# Designing a minibinder for an HpcH/HpaI aldolase domain

Our target is a bacterial HpcH/HpaI aldolase/citrate lyase domain-containing protein.

Target sequence: MARAWDHDPTTAARLLDAGAWGLVFPHVSTPEQAEKLAQAVRYPPRGNRSVGTGRCVTLAPDYRQRFDDAVLCIPQIEDMEGINNAEAIARVEGIDIGFLGPGDLAMSMGVAAGHPDHEAALQAFRAGCVKAGKPSGIPVKDSAEVKRRVAEGFQFIDFSNDMRFLEATAQAAYREATAG

Starting minibinder: SPRWILIIVDALIYDRDGDLIQIDSASARHRADEDISEIAARLLDELSGVIEEAYRRGYSVSIDVILLIEN

The predicted pose of the binder on its target:
Amino acid sequence: MARAWDHDPTTAARLLDAGAWGLVFPHVSTPEQAEKLAQAVRYPPRGNRSVGTGRCVTLAPDYRQRFDDAVLCIPQIEDMEGINNAEAIARVEGIDIGFLGPGDLAMSMGVAAGHPDHEAALQAFRAGCVKAGKPSGIPVKDSAEVKRRVAEGFQFIDFSNDMRFLEATAQAAYREATAG
Amino acid sequence: SPRWILIIVDALIYDRDGDLIQIDSASARHRADEDISEIAARLLDELSGVIEEAYRRGYSVSIDVILLIEN
Repeated sequence: MARAWDHDPTTAARLLDAGAWGLVFPHVSTPEQAEKLAQAVRYPPRGNRSVGTGRCVTLAPDYRQRFDDAVLCIPQIEDMEGINNAEAIARVEGIDIGFLGPGDLAMSMGVAAGHPDHEAALQAFRAGCVKAGKPSGIPVKDSAEVKRRVAEGFQFIDFSNDMRFLEATAQAAYREATAG
Repeated sequence: SPRWILIIVDALIYDRDGDLIQIDSASARHRADEDISEIAARLLDELSGVIEEAYRRGYSVSIDVILLIEN
């Protein structure tokens, strides 16, 4: 999975050509934006992704024939407009998972993380995804939050924020590479 | 009934210009009652050779851990 930095179809194509199986797109607030993104990650006639010659074609013998059914197109919702449009965004054909950006959402709302209005917005988004028949996702900070969010109904969990453990393992690999 | 979790560890490799040039992944399917952090660490170990080579070439590496809950 890779995180796009914008909604430009060229950005999406570059990341997918590098071998990404799915993309998280920032600041999705409207179903119209979601429609364009769903098209950007798929080849014609389903979308408008340009045919490239990147590393992706080495991942499977029939990559170009099959990837449009396997790709994950994941809008990240980070403002109240996106929260209010949750069902409409999630219902878009070609959107696979609705994903929250709780940090940027809190900033956009002008409240601290943990404020009751912030949690209510997260749950309103999740409920909108349920109405659309789509899974929802959220980043978490630790394994206790994993259990809570799963019990609430979230199905896509970004556990990357427990990075000190994983970073230490990667640093050890770096030291081995530079020692020899 | 216990839920299944698909745990995915991604190694995202960026060249010296900051462009994403490679993603390698390791994954495992587990029951929800297992220690996710321990499983993620083992999956990262499966990627250690790719990570070491990326650093040896002067590339940057970012690590993501994604959980997909099945029902």

Every structure and binding outcome we discuss is a computational prediction, and none has been measured.

## Trial 1: Binder positions 37 and 64

We begin with serine 37 to glutamate and aspartate 64 to serine. In the binder's helix, Ser37 only grazes target Phe159 and Asp162. Asp64, on its third strand, forms a salt bridge with target Arg3.

At first look, the pair is predicted to help binding, and it becomes our working design. Glu37 reaches target Ser143 and Phe159 and pairs with Arg164, despite the like-charged Asp162 nearby. Ser64 gives up the old bridge, while the binder's helix gains contacts with target Phe165, Ala173 and Glu176. A better-seated helix may explain the gain, but we cannot credit either mutation alone.

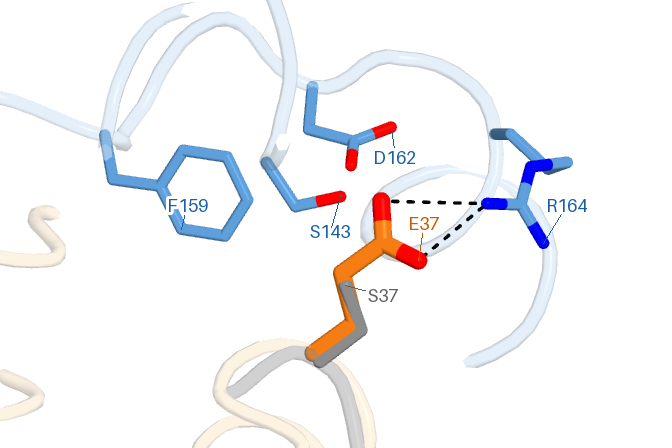
Serine 37 to glutamate beside target Ser143, Phe159, Asp162 and Arg164, with the old side chain gray, the new one orange and target residues blue. The close-ups each come from a single predicted structure, whose polar contacts are dashed; some don't hold up in repeat predictions, and the text doesn't count them.

## Trial 2: Binder positions 41 and 51

Next come alanine 41 to serine and isoleucine 51 to tyrosine. These helix residues rest against target Phe165 and Ala173, respectively.

After both mutations, the binder is predicted to hold on about as tightly as the working design, so we keep neither. Ser41 hardly meets the target, and Tyr51 lies against target Ala170. Contacts gained and lost along the helix may cancel.

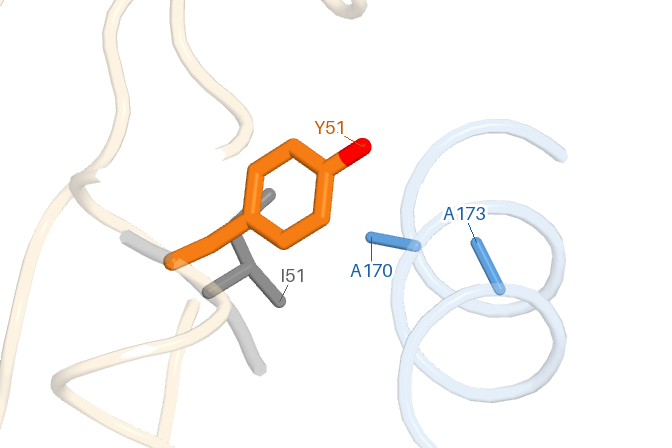
Isoleucine 51 to tyrosine, with target Ala170 and Ala173.

## Trial 3: Binder position 67

Now consider leucine 67 to phenylalanine, on the third strand. Leu67 nestles among target Val146, Ile157 and Phe159, and its backbone hydrogen-bonds to that of Ile157.

The mutation leaves predicted affinity essentially unchanged, and leucine stays. The ring keeps the same partners, although binder Ile36 loses target Phe159. This hydrophobic patch apparently accepts extra bulk without rewarding it.

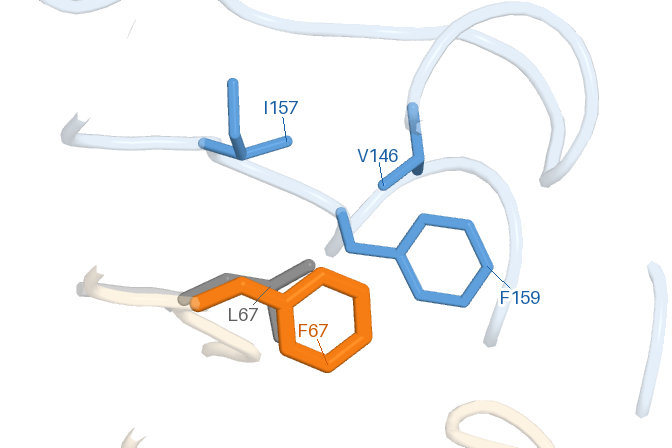
Leucine 67 to phenylalanine, with target Val146, Ile157 and Phe159.

## Trial 4: Binder positions 19 and 41

Here we have aspartate 19 to glutamate and alanine 41 to glycine. Asp19, in a loop, forms a salt bridge with target Arg14, and Ala41 touches target Phe165.

In the model, this variant engages the target about as strongly as the working design, and we set it aside. Glu19 preserves the charge and the bridge. Gly41 nearly loses its contact, suggesting that alanine's methyl group contributes little.

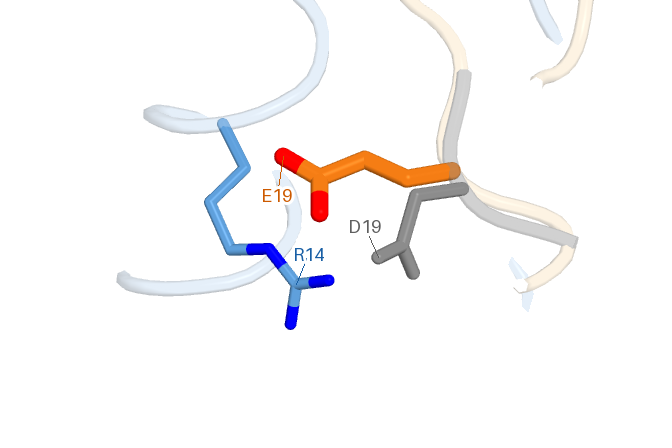
Aspartate 19 to glutamate, with target Arg14.

## Trial 5: Binder position 8

On the first strand, we turn to isoleucine 8 to valine. Ile8 leans against target Trp21.

Following this mutation, the binder is expected to bind about as tightly as before, so Ile8 remains. Valine still reaches the tryptophan, and a shorter branched hydrophobe seems sufficient.

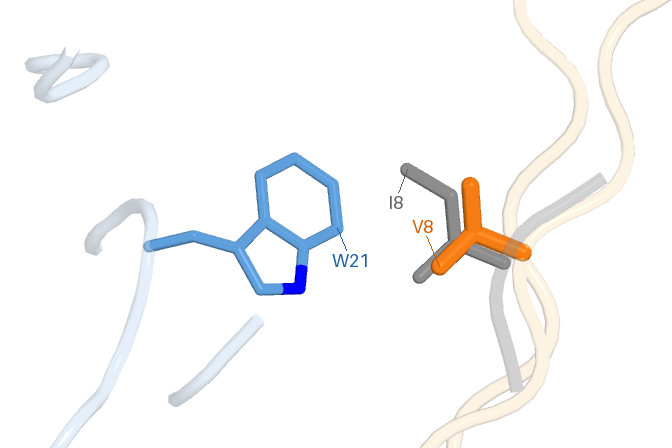
Isoleucine 8 to valine, with target Trp21.

## Trial 6: Binder position 25

Take serine 25 to arginine, on the second strand. Ser25 just brushes target Trp21.

Once the mutation is made, the predicted grip is much like the working design's, and we keep serine. Arg25 lies against the tryptophan, but binder Asp10 loses its packing there. We may simply be trading one contact for another.

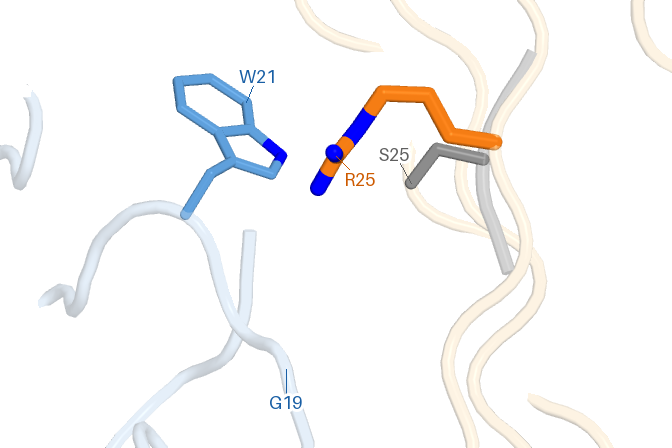
Serine 25 to arginine, with target Gly19 and Trp21.

## Trial 7: Binder positions 25 and 64

Now we pair serine 25 to tryptophan with serine 64 to leucine. Both serines make only glancing contact, Ser25 with target Trp21 and Ser64 with target Met1 and Ser160.

The pair looks neutral for predicted binding and is not adopted. Trp25 settles against target Trp21, and Leu64 against Met1. Notice that added hydrophobic contact need not bring a gain.

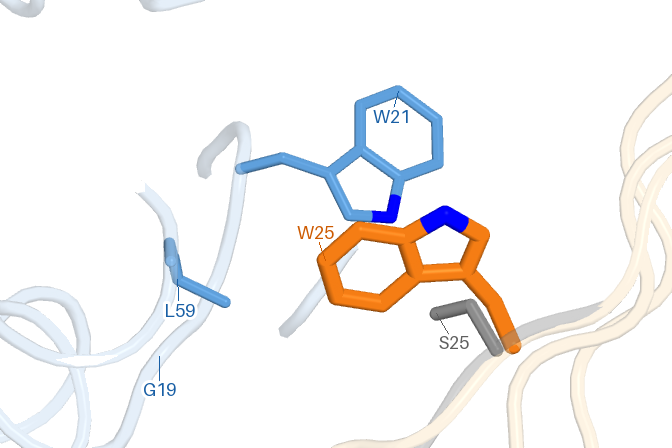
Serine 25 to tryptophan, with target Gly19, Trp21 and Leu59.

## Trial 8: Binder position 52

Back in the helix, we have glutamate 52 to glutamine. Glu52 touches target Ala173, Glu176 and Ala177, placing its negative charge near that of Glu176.

Afterward, the modelled binder holds on about as tightly as the working design, which we retain. Glutamine removes the like-charge pairing but makes little contact, and binder Ile51 and Ile63 lose packing too. Any electrostatic relief may be offset by those losses.

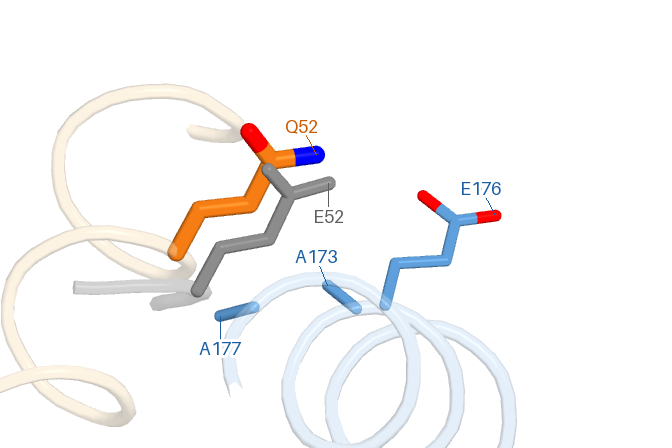
Glutamate 52 to glutamine, with target Ala173, Glu176 and Ala177.

## Trial 9: Binder position 22

Our next mutation is glutamine 22 to asparagine. On the second strand, Gln22 lies alongside target Arg55.

Predicted affinity is largely unaffected, so Gln22 stays. The shorter amide keeps the contact and adds a hydrogen bond to that arginine, while binder Ile51 loses target Ala173. Either amide appears to suit this polar neighbor.

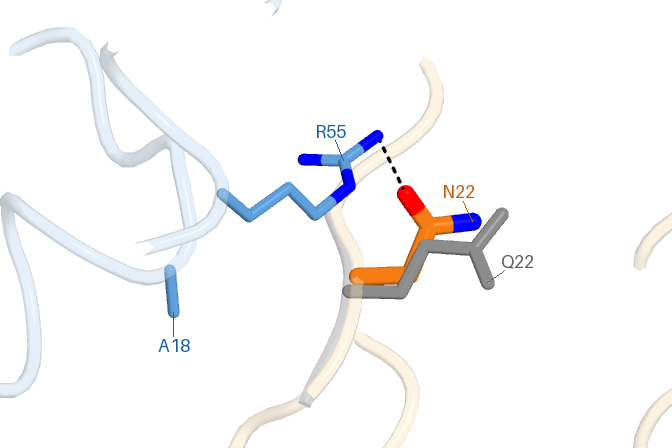
Glutamine 22 to asparagine, with target Ala18 and Arg55.

## Trial 10: Binder positions 23 and 32

Consider isoleucine 23 to valine together with alanine 32 to isoleucine. Ile23, on the second strand, covers target Gly19 and Ala20. Ala32, in a loop, has no lasting contact with the target.

This variant is predicted to engage the target more strongly, and it becomes the working design. Val23 keeps the packing and adds a backbone hydrogen bond with target Ala18, while Ile32 reaches target Val146 and Val150. Closer backbone pairing and added hydrophobic cover could both contribute, apparently outweighing a hydrogen bond lost by binder Arg3 and a contact lost by binder Ala40.

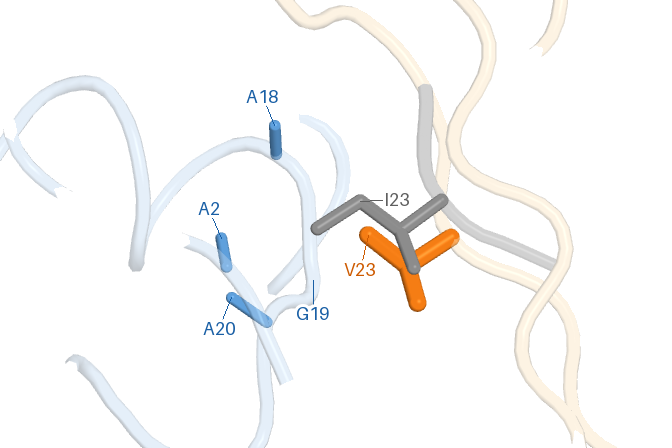
Isoleucine 23 to valine, with target Ala2, Ala18, Gly19 and Ala20.

## Trial 11: Binder positions 32 and 68

Next are isoleucine 32 to methionine and leucine 68 to methionine. Ile32 touches target Val146 and Val150, and Leu68, on the third strand, meets target Phe156.

With these mutations, we expect binding about as tight as the working design's, and neither goes forward. Both methionines keep the old partners, with Met32 adding target Lys147 and Met68 adding target Trp21. Their flexibility may offset the extra reach.

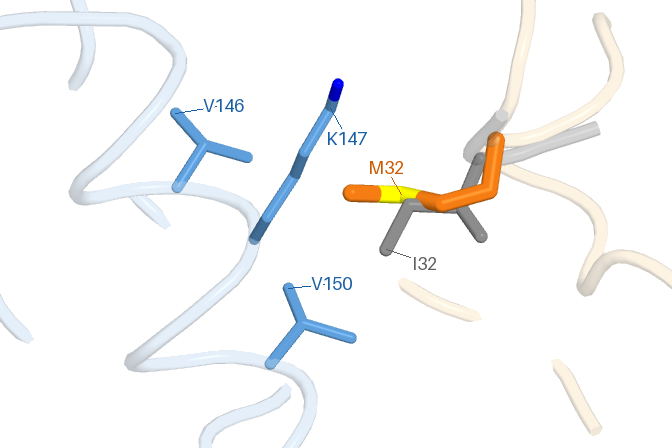
Isoleucine 32 to methionine, with target Val146, Lys147 and Val150.

## Trial 12: Binder position 5

We move to isoleucine 5 to methionine, on the first strand. Ile5 makes no persistent contact with the target.

Once this mutation is made, the binder is predicted to grip more tightly, and we carry it forward. Met5 has no steady target contact either. Elsewhere, binder Ile36 gains target Val146 and binder Ile69 gains a backbone hydrogen bond to target Gln155, while binder Ala41 and Leu44 lose contacts. The fold may settle differently, but the contacts offer no clear explanation.

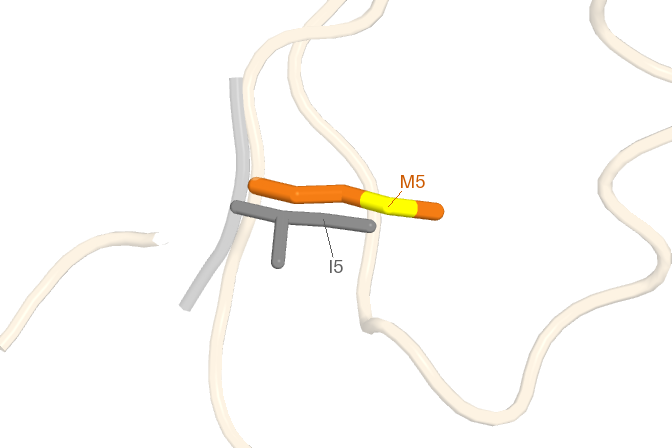
Isoleucine 5 to methionine, with no target residue near enough to draw.

## Trial 13: Binder positions 24 and 68

Now comes aspartate 24 to alanine with leucine 68 to methionine. Asp24, on the second strand, forms a salt bridge with target Arg55, and Leu68 contacts target Phe156.

The combination appears neutral for predicted binding, and we leave it behind. Ala24 loses the bridge, and Met68 again adds target Trp21. The bridge may be dispensable, although methionine could be compensating.

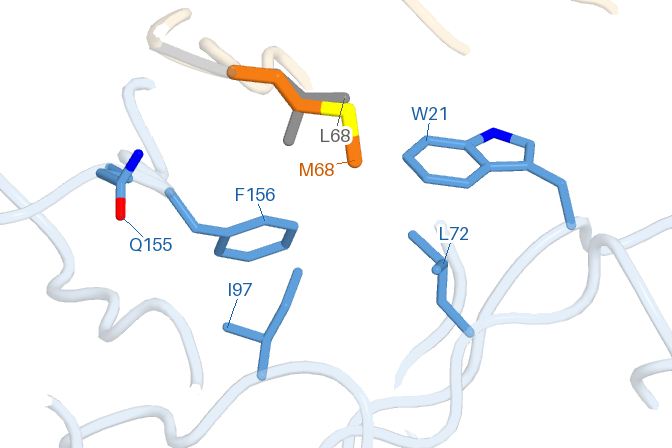
Leucine 68 to methionine, with target Trp21, Leu72, Ile97, Gln155 and Phe156.

## Trial 14: Binder positions 56 and 65

Here are arginine 56 to tryptophan and valine 65 to asparagine. In the helix, Arg56 touches target Ala177. On the third strand, Val65 sits against target Phe159 and makes backbone hydrogen bonds to Phe159 and Ser160.

After these mutations, the binder is predicted to hold on more loosely than the working design, so we drop them. Trp56 merely skims target Glu176. Asn65 keeps the backbone bonds but puts a polar amide against target Phe159 and Phe165, and binder Glu37, Leu67 and Ile69 each lose an interaction. Burying that amide may be costly, though the tryptophan could also be responsible.

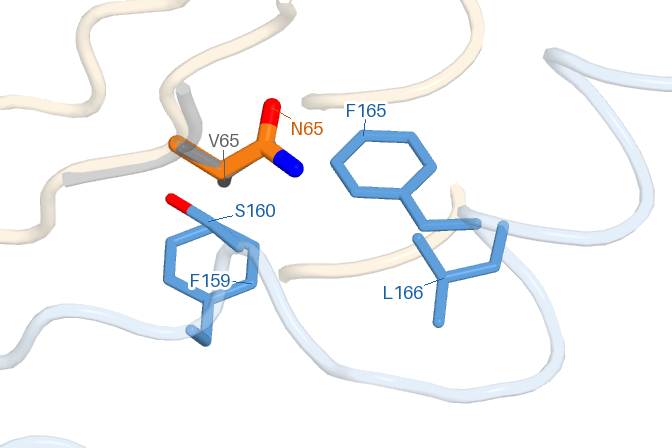
Valine 65 to asparagine, with target Phe159, Ser160, Phe165 and Leu166.

## Trial 15: Binder position 65

We also have valine 65 to leucine, replacing the same side chain that rests on target Phe159.

This mutation preserves predicted affinity, and valine stays. Leu65 keeps the backbone bonds and reaches target Phe165, as asparagine did, while other contacts reshuffle. The comparison suggests that this aromatic patch tolerates more bulk when it is nonpolar.

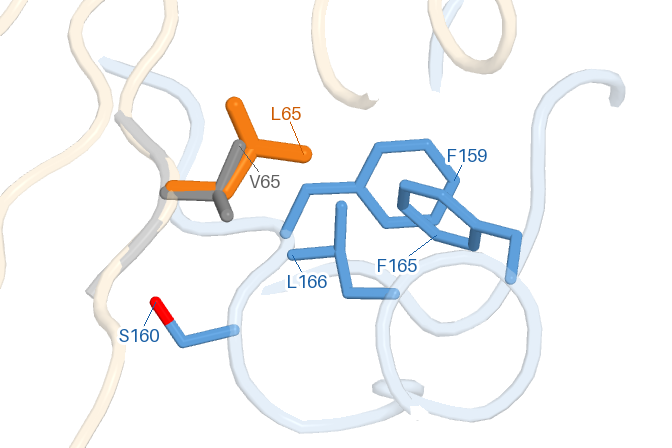
Valine 65 to leucine, with target Phe159, Ser160, Phe165 and Leu166.

## Trial 16: Binder position 23

Consider valine 23 to leucine. Val23 covers target Gly19 and Ala20, and its backbone hydrogen-bonds to target Ala18 and Arg55.

The variant is predicted to engage the target about as strongly as the working design, so we keep valine. Leu23 retains those bonds and exchanges target Gly19 for Met1. Backbone pairing may matter more here than the exact aliphatic shape.

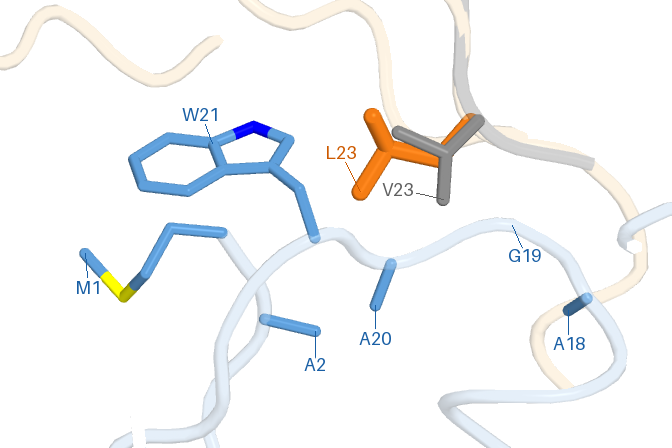
Valine 23 to leucine, with the nearby target residues Met1, Ala18, Gly19 and Ala20.

## What this target wants

Our best design comes from trial 12 and carries Met5, Val23, Ile32, Glu37 and Ser64. It is predicted to bind far better than the starting design, with a confidently modelled interface.

Final sequence: SPRWMLIIVDALIYDRDGDLIQVDSASARHRIDEDIEEIAARLLDELSGVIEEAYRRGYSVSISVILLIEN

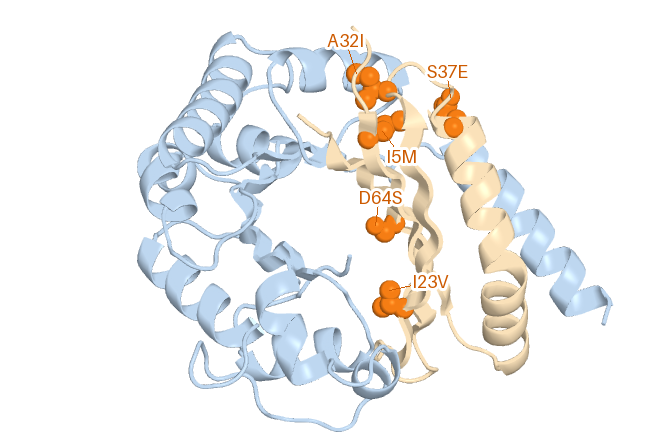
The final complex, with the target pale blue, the binder pale orange and the side chains that differ from the start as orange spheres.

The predictions favor a binder strand paired with the target's edge: binder Val65, Leu67 and Ile69 make backbone hydrogen bonds with target Phe159, Ile157 and Gln155. Hydrophobic side chains suit this strand, covering target Val146, Val150, Phe156, Ile157 and Phe159. Nearby, the modelled interface uses aliphatic residues at binder positions 8, 20 and 23 against target Trp21, Leu15 and Ala20, while the helix's Ile36, Ala40 and Ile51 cover target Phe159, Phe165 and Ala173.

The predictions also favor Glu37 with Ser64, Val23 with Ile32, and Met5, though the reasons are less certain. In the final model, Glu37 keeps its packing against target Phe159 without the salt bridge, and Ile32 shows no steady contact. Extra bulk or an added side-chain hydrogen bond does not reliably improve predicted binding. The combination to avoid is Trp56 with Asn65, and the cautious choice is to keep position 65 nonpolar.